Interviewer: The target is a PqqD family protein from Porphyromonas: MIISNLMKLRDDIVIRKVGSEYITVVPSPQGVGYSSVVTLNESAAEVVKTFTGLEFSADLVATFLLNNYDVDTEKAHEDAVALVKLIESSGLISLENH

The starting binder is an antibody Fv: VH: EVQLLESGGGLVQPGGSLRLSCAASGFISFLYQLSWVRQAPGKGLEWVSAIRPGRGLTYYADSVKGRFTISRDNSKNTLYLQMNSLRAEDTAVYYCVKFFIGLSSDSEDNQDSWGRGTTVTVSS VL: QSVLTQPPSVSEAPGQRVTIACSGSSSNIGSNGVSWYQQLPGKAPTLLIYYNNKRPSGVSDRFSGSKSGTSASLAISGLQSEDEADYYCAAWGKNRRYVVFGGGTKVTVL

Folding the sequences together gives this model.
């Protein structure tokens, strides 16, 4: 399988709605509490829910946004790139396939 | 490969109504848009309508807007086209199509597929 | 509704090569991948080429596609009688809301 620019999202992400925002966390390595927290808006939270435990890329995220939010192609790509960058920096990437 | 099978075509008078169905044989991922494409006798292909997965955004060709309604029943894995106020120029074979909407050129899943079509004849 | 421009017909002797041009605009071919469909007489269209030049499994390597700017081309080498069909190019329109088809090209094997 040749996978270009694909990453894998963790399969243990927990998402909770707090007001108009979504809090995303992952379990602590010690099994008590959570080790990562990131706050997402509704569309970003839906992306994380959709791709939890799956391989993804900026292109796949942009396609999801186009299909669900009726945005233009350039905006979908810009938002996808920004979200992938946030996901990478927030500890939500699975290391199983590295 | 997902198979698509249309039904519901027939002969109808101008001004009449008809409902087309398209049964899918399996799961269609969010990377595909379900569409109706028609072909009038001896003519080319014309995109008619589409529905997106997820929130179900719908799009229509100007020639059918206001008269046709696309919908989907996910529990039956079936796409529908409700056609009202039919005209002679709506006479065509209607195809159910899944089109890959993704941006990646590297996807092994980028396989459009077409149903066999169902014939609609609008005639006095 | 926009239509991609194709020649209405092309013909050539068996064993030869034909090409089919497809012309569009910046909002369709210029921004999106091009697909080609083969429609045999009395049959539904089937996917022949996707994303400009890729072949689905089972499609002969006698078929090839290319894209440059707002134009695309399908080539059929080693032309055979079973290649007689209508061929359509297609591309996504603006924001991939709809698909734009070419008018179709009838290929005749002399």
């Amino acid at each position: 399988m040749i996978i270009s620019n694909l990453m894998k999202l963790r399969d243990d992400i927990v998402i909770r709605k707090v007001g108009s925002e979504y809090i995303t966390v992952v379990p602590s390595p010690q099994g008590v509490g959570y080790s990562s927290v990131v706050t997402l808006n509704e569309s970003a939270a839906e992306v994380v829910k959709t791709f939890t435990g799956l391989e993804f890329s900026a292109d796949l995220v942009a396609t999801f946004l186009l299909n669900n939010y009726d945005v233009d192609t350039e905006k979908a790509h810009e938002d996808a790139v920004a979200l992938v960058k946030l996901i990478e920096s927030s500890g939500l990437i699975s290391l199983e396939n590295h | 490969e997902v198979q698509l099978l249309e039904s519901g075509g027939g002969l109808v008078q101008p001004g009449g109504s008809l409902r087309l169905s398209c049964a899918a044989s399996g799961f269609i991922s969010f990377l595909y848009q379900l569409s109706w494409v028609r072909q009038a006798p001896g003519k080319g292909l014309e995109w008619v309508s589409a529905i997106r997965p997820g929130r179900g955004l719908t799009y229509y060709a100007d020639s059918v807007k206001g008269r046709f309604t696309i919908s989907r029943d996910n529990s039956k894995n079936t796409l529908y086209l409700q056609m009202n106020s039919l005209r002679a120029e709506d006479t065509a074979v209607y195809y159910c199509v899944k089109f890959f909407i993704g941006l990646s050129s590297d996807s092994e899943d980028n396989q459009d597929s077409w149903g066999r079509g169902t014939t609609v004849t609008v005639s006095s | 509704q926009s239509v991609l421009t194709q020649p209405p017909s092309v013909s050539e002797a068996p064993g030869q090569r034909v090409t089919i041009a497809c012309s569009g605009s910046s909002s369709n071919i210029g921004s999106n991948g091009v697909s080609w469909y083969q429609q045999l007489p009395g049959k539904a269209p089937t996917l022949l080429i996707y994303y400009n030049n890729k072949r689905p499994s089972g499609v002969s390597d006698r078929f090839s596609g290319s894209k440059s700017g707002t134009s695309a081309s399908l080539a059929i080498s080693g032309l055979q009688s079973e290649d007689e069909a209508d061929y359509y190019c297609a591309a996504w329109g603006k924001n991939r809301r709809y698909v734009v088809f070419g008018g179709g090209t009838k290929v005749t094997v002399l």

Where do they meet?

Designer: HC (heavy chain) loops lie on the target's helix around Thr63 and Asn67 and reach the following loop, where LC (light chain) CDR-L3 meets Asp70 and Asp72. Numbering is sequential along each chain. Every structure and outcome here is a computed prediction, untested by experiment.

Interviewer: Is the HC Y59D mutant predicted to be the better binder?

Designer: No, predicted worse. HC Tyr59 packs against the target's Asp70 and hydrogen-bonds to it. The mutant has no reliable placement, plausibly because aspartate removes the ring and brings two negative charges together.

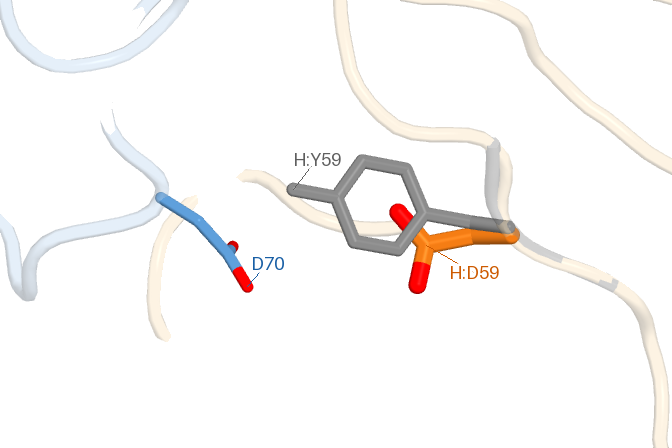
HC Y59D overlaid on the earlier pose near target Asp70, with the old side chain gray, the new orange and the target blue. Each close-up shows one of several predicted models, with close polar atoms joined by dashes; some don't hold up in repeat predictions, and the text doesn't count them.

Interviewer: Does LC N95Y give a stronger or weaker predicted binder?

Designer: A stronger one, and it becomes the working design. LC Asn95 touches target Asp72 and hydrogen-bonds to the Thr73 backbone, whereas tyrosine rests against Asp70. The binder also shifts: HC Leu31 takes up target Phe51 and Phe64, and HC Gln33 gains a backbone hydrogen bond to Asn67, while HC Phe30 loses contacts. The benefit may come from this reseating as much as from the ring.

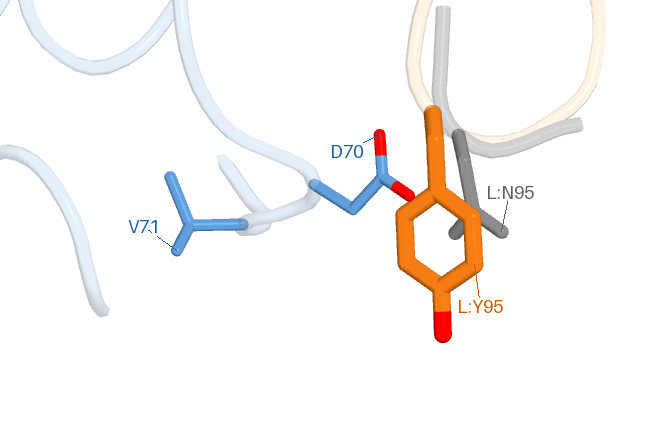
LC N95Y near target Asp70 and Val71, with the old binder overlaid on the new pose.

Interviewer: Is binding preserved, improved or reduced with HC P53F, HC G54V and LC R97H together?

Designer: Reduced, in the prediction. In the working design, HC Pro53 sits against target Asn67 and Asn68, HC Gly54 makes a backbone hydrogen bond to Asn68, and LC Arg97 forms a salt bridge with Asp70. Histidine, being mostly neutral, is a poor substitute for that charge, but the mutant's position is uncertain and no single swap can be blamed.

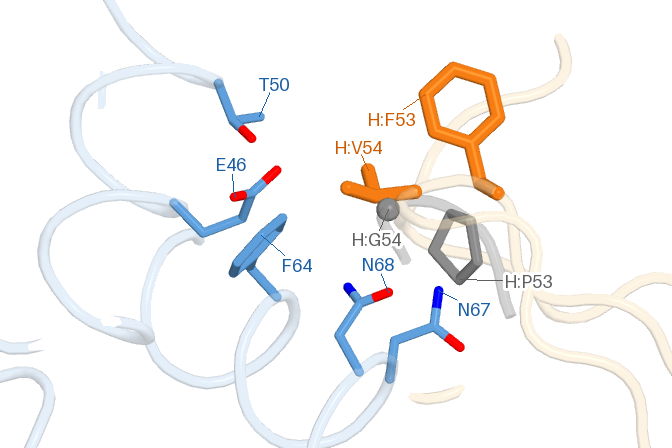
HC G54V and P53F near target Glu46, Phe64, Asn67 and Asn68.

Interviewer: Is LC R96K predicted to bind better?

Designer: No, worse. LC Arg96 lies against target Leu66 and hydrogen-bonds to the backbones of Leu66 and Val71. Lysine only grazes Leu66 and Thr73, and the binder shifts, with HC Phe30 displacing HC Leu31 from target Phe51 and Phe64. Arginine's branched tip can bridge backbone carbonyls, which may help hold this pose.

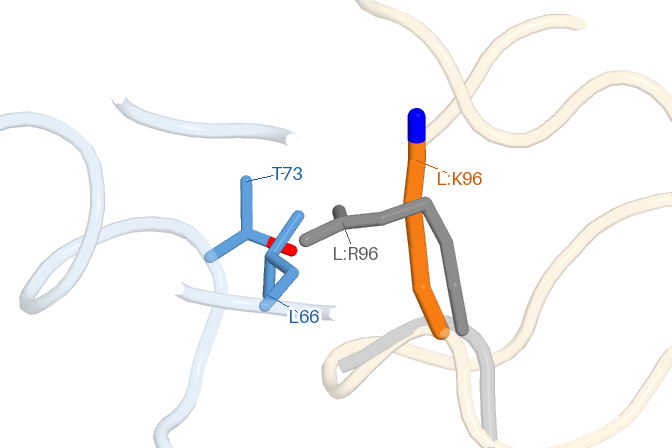
LC R96K near target Leu66 and Thr73, with the old binder overlaid on the new pose.

Interviewer: With HC R52K, P53L and I101T, is the modelled binder stronger or weaker?

Designer: Weaker. HC Arg52 spans target Asn67 to Tyr69 and pairs with Asp70; lysine keeps Asn67 and bonds to the Leu66 backbone, but loses the salt bridge. HC Leu53 finds no lasting contact where proline had some. HC Thr101 still hydrogen-bonds to Asn67 but gives up isoleucine's packing on Leu66. The pose moves too, and these effects cannot be separated.

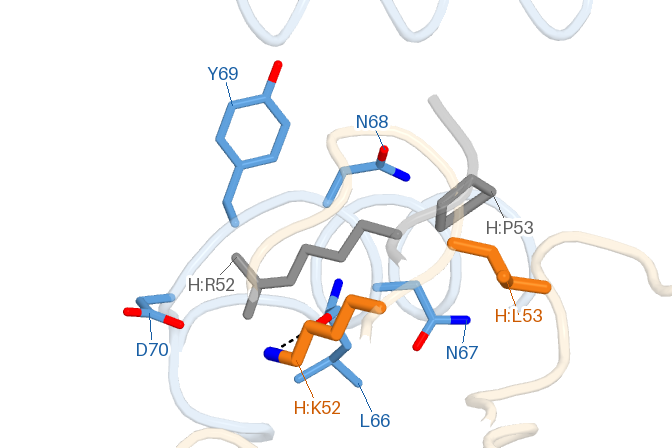
HC R52K and P53L beside the target stretch from Leu66 to Asp70.

Interviewer: Does HC G102L preserve, improve or reduce binding?

Designer: It is predicted to reduce it. HC Gly102 just brushes target Thr63 and Leu66. Leucine adds no consistent contact, and HC Leu31 slides from target Phe51 and Phe64 to Leu60 and Thr63. The loop may need glycine's small size or flexibility.

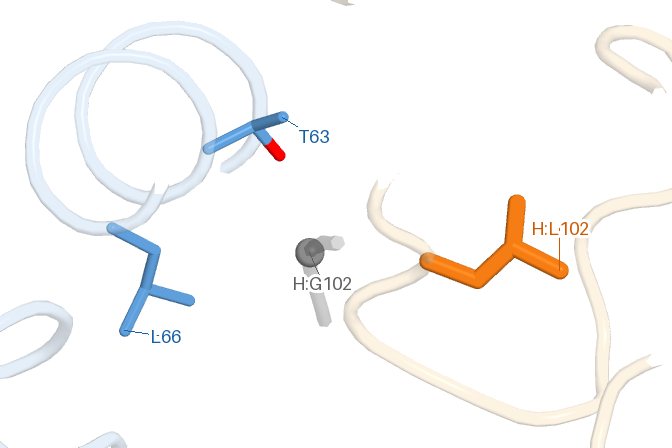
HC G102L near target Thr63 and Leu66.

Interviewer: Is HC G102M predicted to beat the working design?

Designer: No, it is predicted worse. Glycine's light touch on the helix gives way to an unresolved binding arrangement. Methionine is more pliable than leucine, so the difficulty may be having a sizeable side chain here at all.

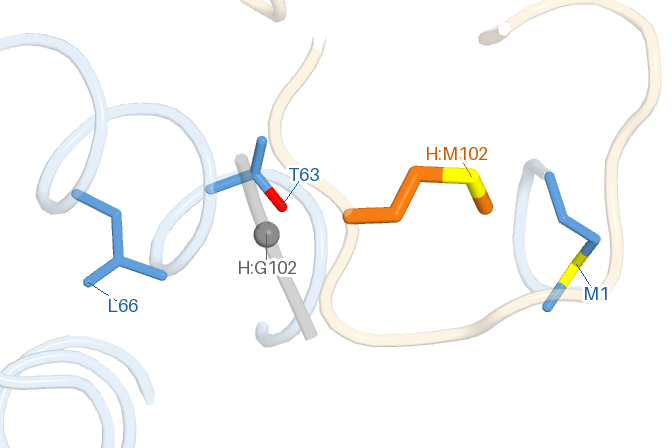
HC G102M with target Met1, Thr63 and Leu66.

Interviewer: Which describes HC I101F, a stronger binder or a weaker one?

Designer: Neither; predicted binding is about equal, so isoleucine stays. Both residues pack against target Leu66 and Asn67 and make a backbone hydrogen bond to Asn67. HC Arg55 gains a bond to the target's Asn68 backbone, without evident benefit. Position 101 seems to accept different hydrophobic shapes.

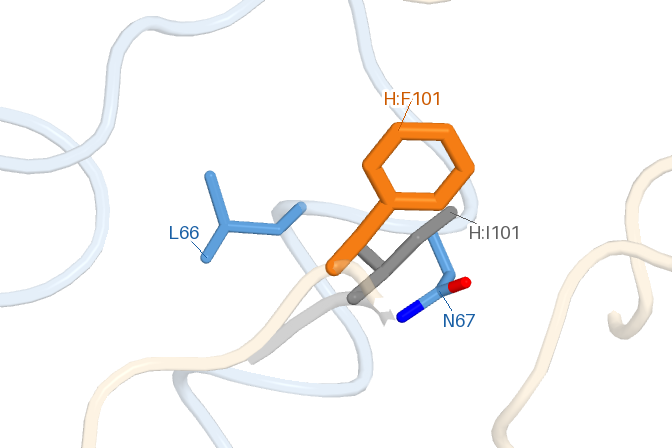
HC I101F against target Leu66 and Asn67.

Interviewer: Is binding preserved, improved or reduced by HC Y59D, HC G102E and LC Y95F?

Designer: The prediction is reduced binding, with no dependable pose. HC Tyr59 now only skims target Asp70, LC Tyr95 packs against it, and HC Gly102 lies near Thr63 and Leu66. Two new acids may be unwelcome on this acidic surface, but the combination cannot tell us whether the LC Tyr95 hydroxyl matters.

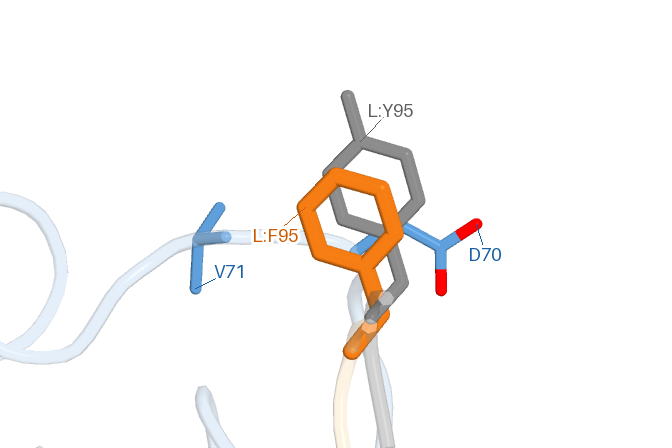
LC Y95F near target Asp70 and Val71.

Interviewer: Is HC L31Y predicted to be the better binder?

Designer: No, predicted far worse. HC Leu31 nestles against target Phe51 and Phe64, while the tyrosine mutant cannot be placed with confidence. A larger ring with a polar tip probably fits this hydrophobic patch poorly.

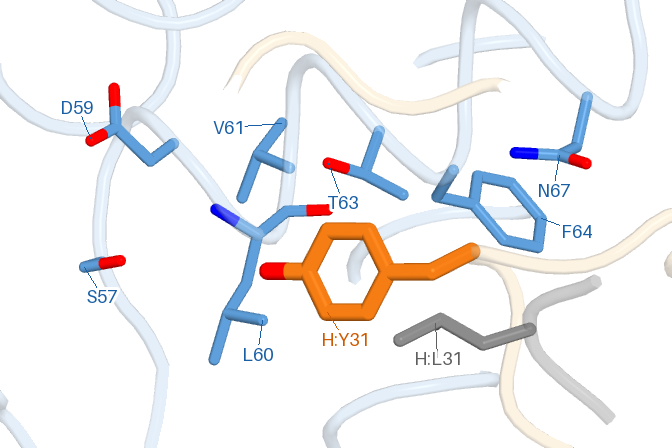
HC L31Y overlaid on the earlier pose near target Leu60, Thr63, Phe64 and Asn67.

Interviewer: Is HC R52N a stronger or a weaker binder?

Designer: Much weaker, by prediction. Arginine runs along target Asn67, Asn68 and Tyr69 and pairs with Asp70. Asparagine has neither that reach nor that charge, which likely explains why no convincing complex emerges.

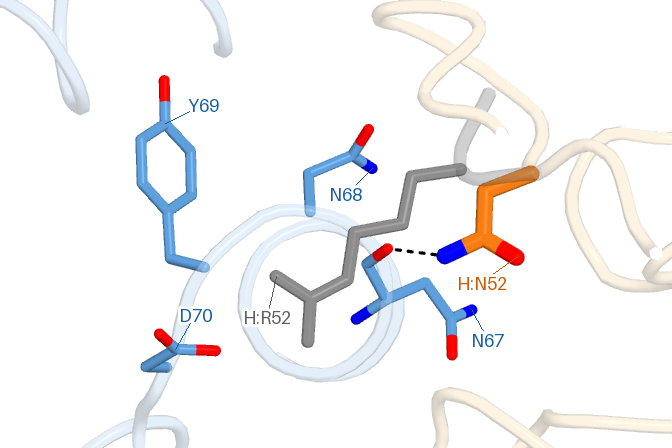
HC R52N beside target Asn67 through Asp70.

Interviewer: Does HC Y32K preserve, improve or reduce binding?

Designer: Computed binding is reduced. HC Tyr32 leans on target Thr63, whereas lysine makes no stable contact, and neighbouring HC Leu31 loses target Phe64. The ring may both cover the helix and support CDR-H1.

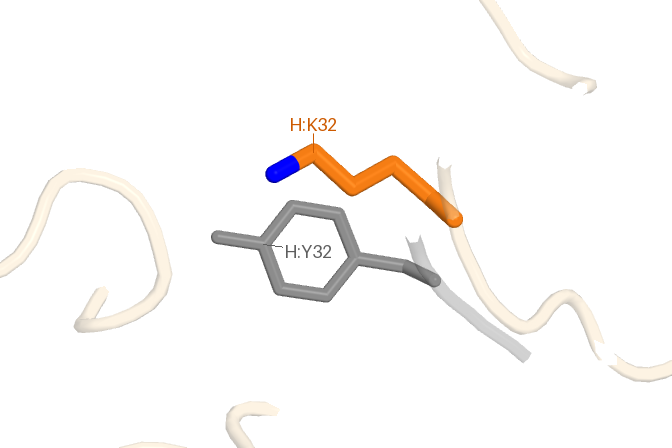
HC Y32K, with the old binder overlaid on the new pose and no target residue close enough to draw.

Interviewer: Do HC L57R, HC I101L and LC R96K together make a better predicted binder?

Designer: Yes, predicted better, and all three enter the working design. The contacts do not explain it. Neither residue at HC 57 steadily touches the target, HC Leu101 keeps isoleucine's contacts with Leu66 and Asn67, and LC Lys96 loses arginine's hydrogen bonds, merely brushing Val71 and Asp72. Extra positive charge might suit the acidic target. Since LC R96K fares worse alone, the credit belongs to the combination.

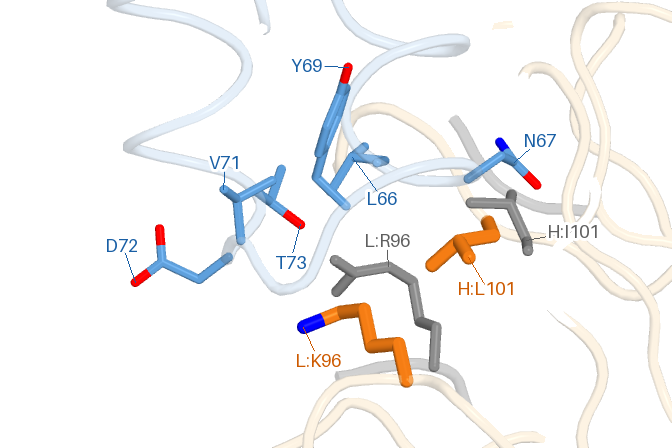
HC I101L and LC R96K near target Leu66, Asn67, Val71 and Asp72.

Interviewer: Does HC R52S make the modelled binder stronger or weaker?

Designer: Far weaker. Arginine still covers target Asn68 and Tyr69 and pairs with Asp70; with serine, there is no trustworthy pose. As with asparagine, a short neutral side chain seems unable to do the job.

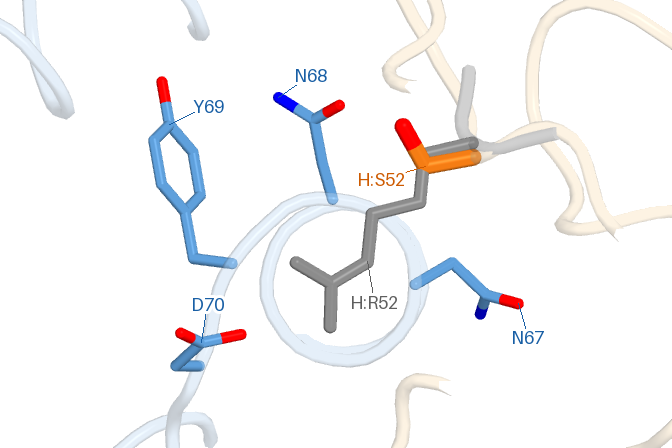
HC R52S overlaid on the earlier pose beside target Asn67 through Asp70.

Interviewer: Is binding preserved, improved or reduced following LC R97K?

Designer: Greatly reduced, in the model. LC Arg97 forms a salt bridge with target Asp70, and the lysine mutant lacks a well-defined placement despite keeping the charge. Arginine's length and flat tip, which can engage both carboxylate oxygens, probably matter.

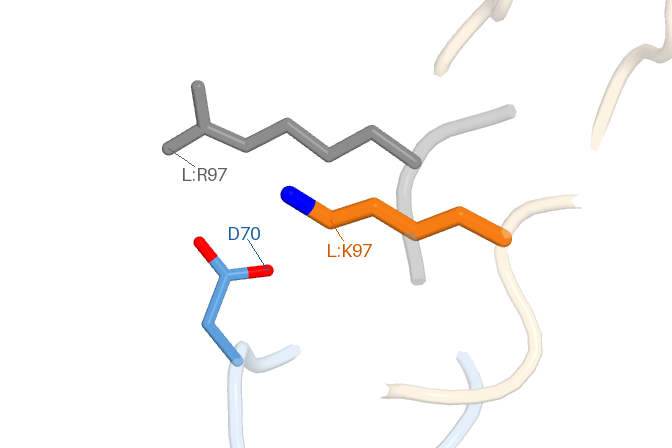
LC R97K near target Asp70.

Interviewer: Is HC G54V alone predicted to be the better binder?

Designer: Yes, predicted better, and it joins the working design. Glycine hardly reaches target Glu46, Phe64 and Asn68. Valine packs against the first two and makes a backbone hydrogen bond to Asn68, apparently filling spare room. HC Arg52 gains bonds to the target's Asn68 and Tyr69 backbones, although HC Leu31 loses Phe51 and HC Pro53 loses Phe64. The earlier triple containing valine may have suffered from its other swaps, though the background also differs.

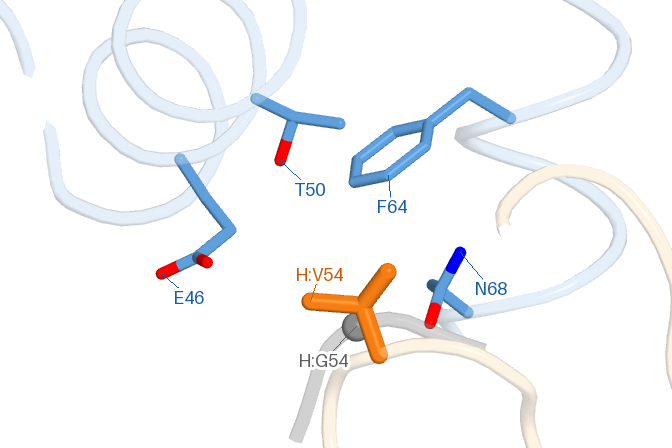
HC G54V near target Glu46, Thr50, Phe64 and Asn68.

Interviewer: With HC R52G, HC L103N and LC R97Y, is the binder stronger or weaker?

Designer: Predicted much weaker, with no credible docked arrangement. Both arginines that pair with target Asp70 are gone, as is HC Leu103, which packs against Asp59, Ala62 and His77. Losing the arginines could suffice, so the cost of replacing the leucine is unknown.

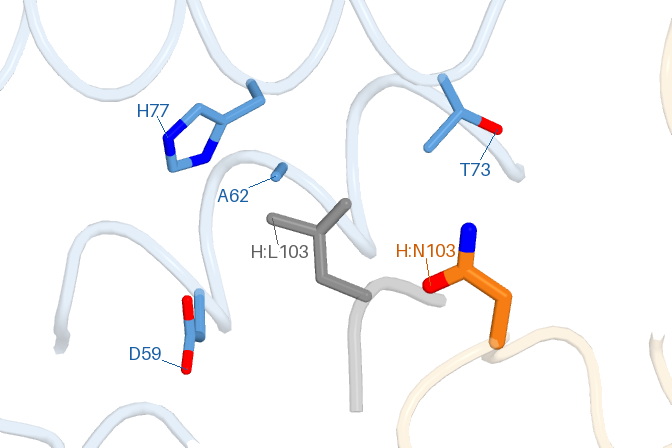
HC L103N overlaid on the earlier pose near target Asp59, Ala62, Thr73 and His77.

Interviewer: Which design comes out best overall?

Designer: The one carrying HC G54V, L57R and I101L with LC N95Y and R96K. It is predicted to bind far better than the start, with moderate confidence in the interface.

Its sequence is: VH: EVQLLESGGGLVQPGGSLRLSCAASGFISFLYQLSWVRQAPGKGLEWVSAIRPVRGRTYYADSVKGRFTISRDNSKNTLYLQMNSLRAEDTAVYYCVKFFLGLSSDSEDNQDSWGRGTTVTVSS VL: QSVLTQPPSVSEAPGQRVTIACSGSSSNIGSNGVSWYQQLPGKAPTLLIYYNNKRPSGVSDRFSGSKSGTSASLAISGLQSEDEADYYCAAWGKYKRYVVFGGGTKVTVL

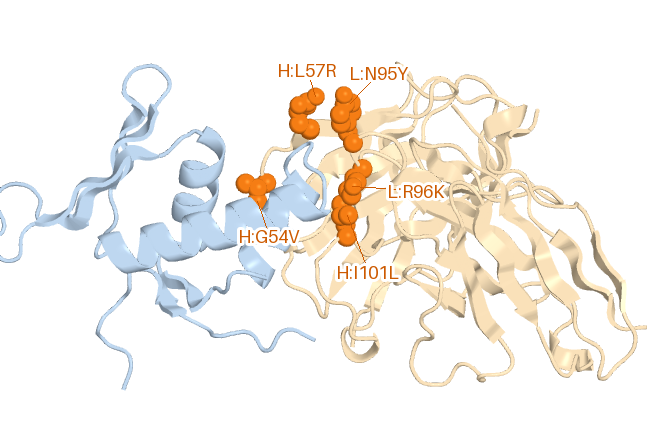
The final complex, with the target pale blue, the binder pale orange and side chains that differ from the start as orange spheres.

Interviewer: What does this target want from a binder?

Designer: The predictions favor arginines at HC 52 and LC 97 to hold the target's Asp70, with tyrosine at LC 95 alongside. Backbone hydrogen bonds from HC 31, 33, 54, 55 and 101 secure target Asn67 and Asn68, and HC Arg55 pairs with Glu42, though it is never varied.

On the target's helices, they favor well-sized hydrophobic side chains: HC Leu31 and Val54 against Phe64, HC Tyr32 against Thr63, and leucine or a similar residue at HC 101 against Leu66. HC Phe30 and Leu103 extend that packing. They argue against an acid at HC 59, bulk at HC 102, tyrosine at HC 31, short neutral residues at HC 52, and assuming that lysine can stand in for arginine beside Asp70.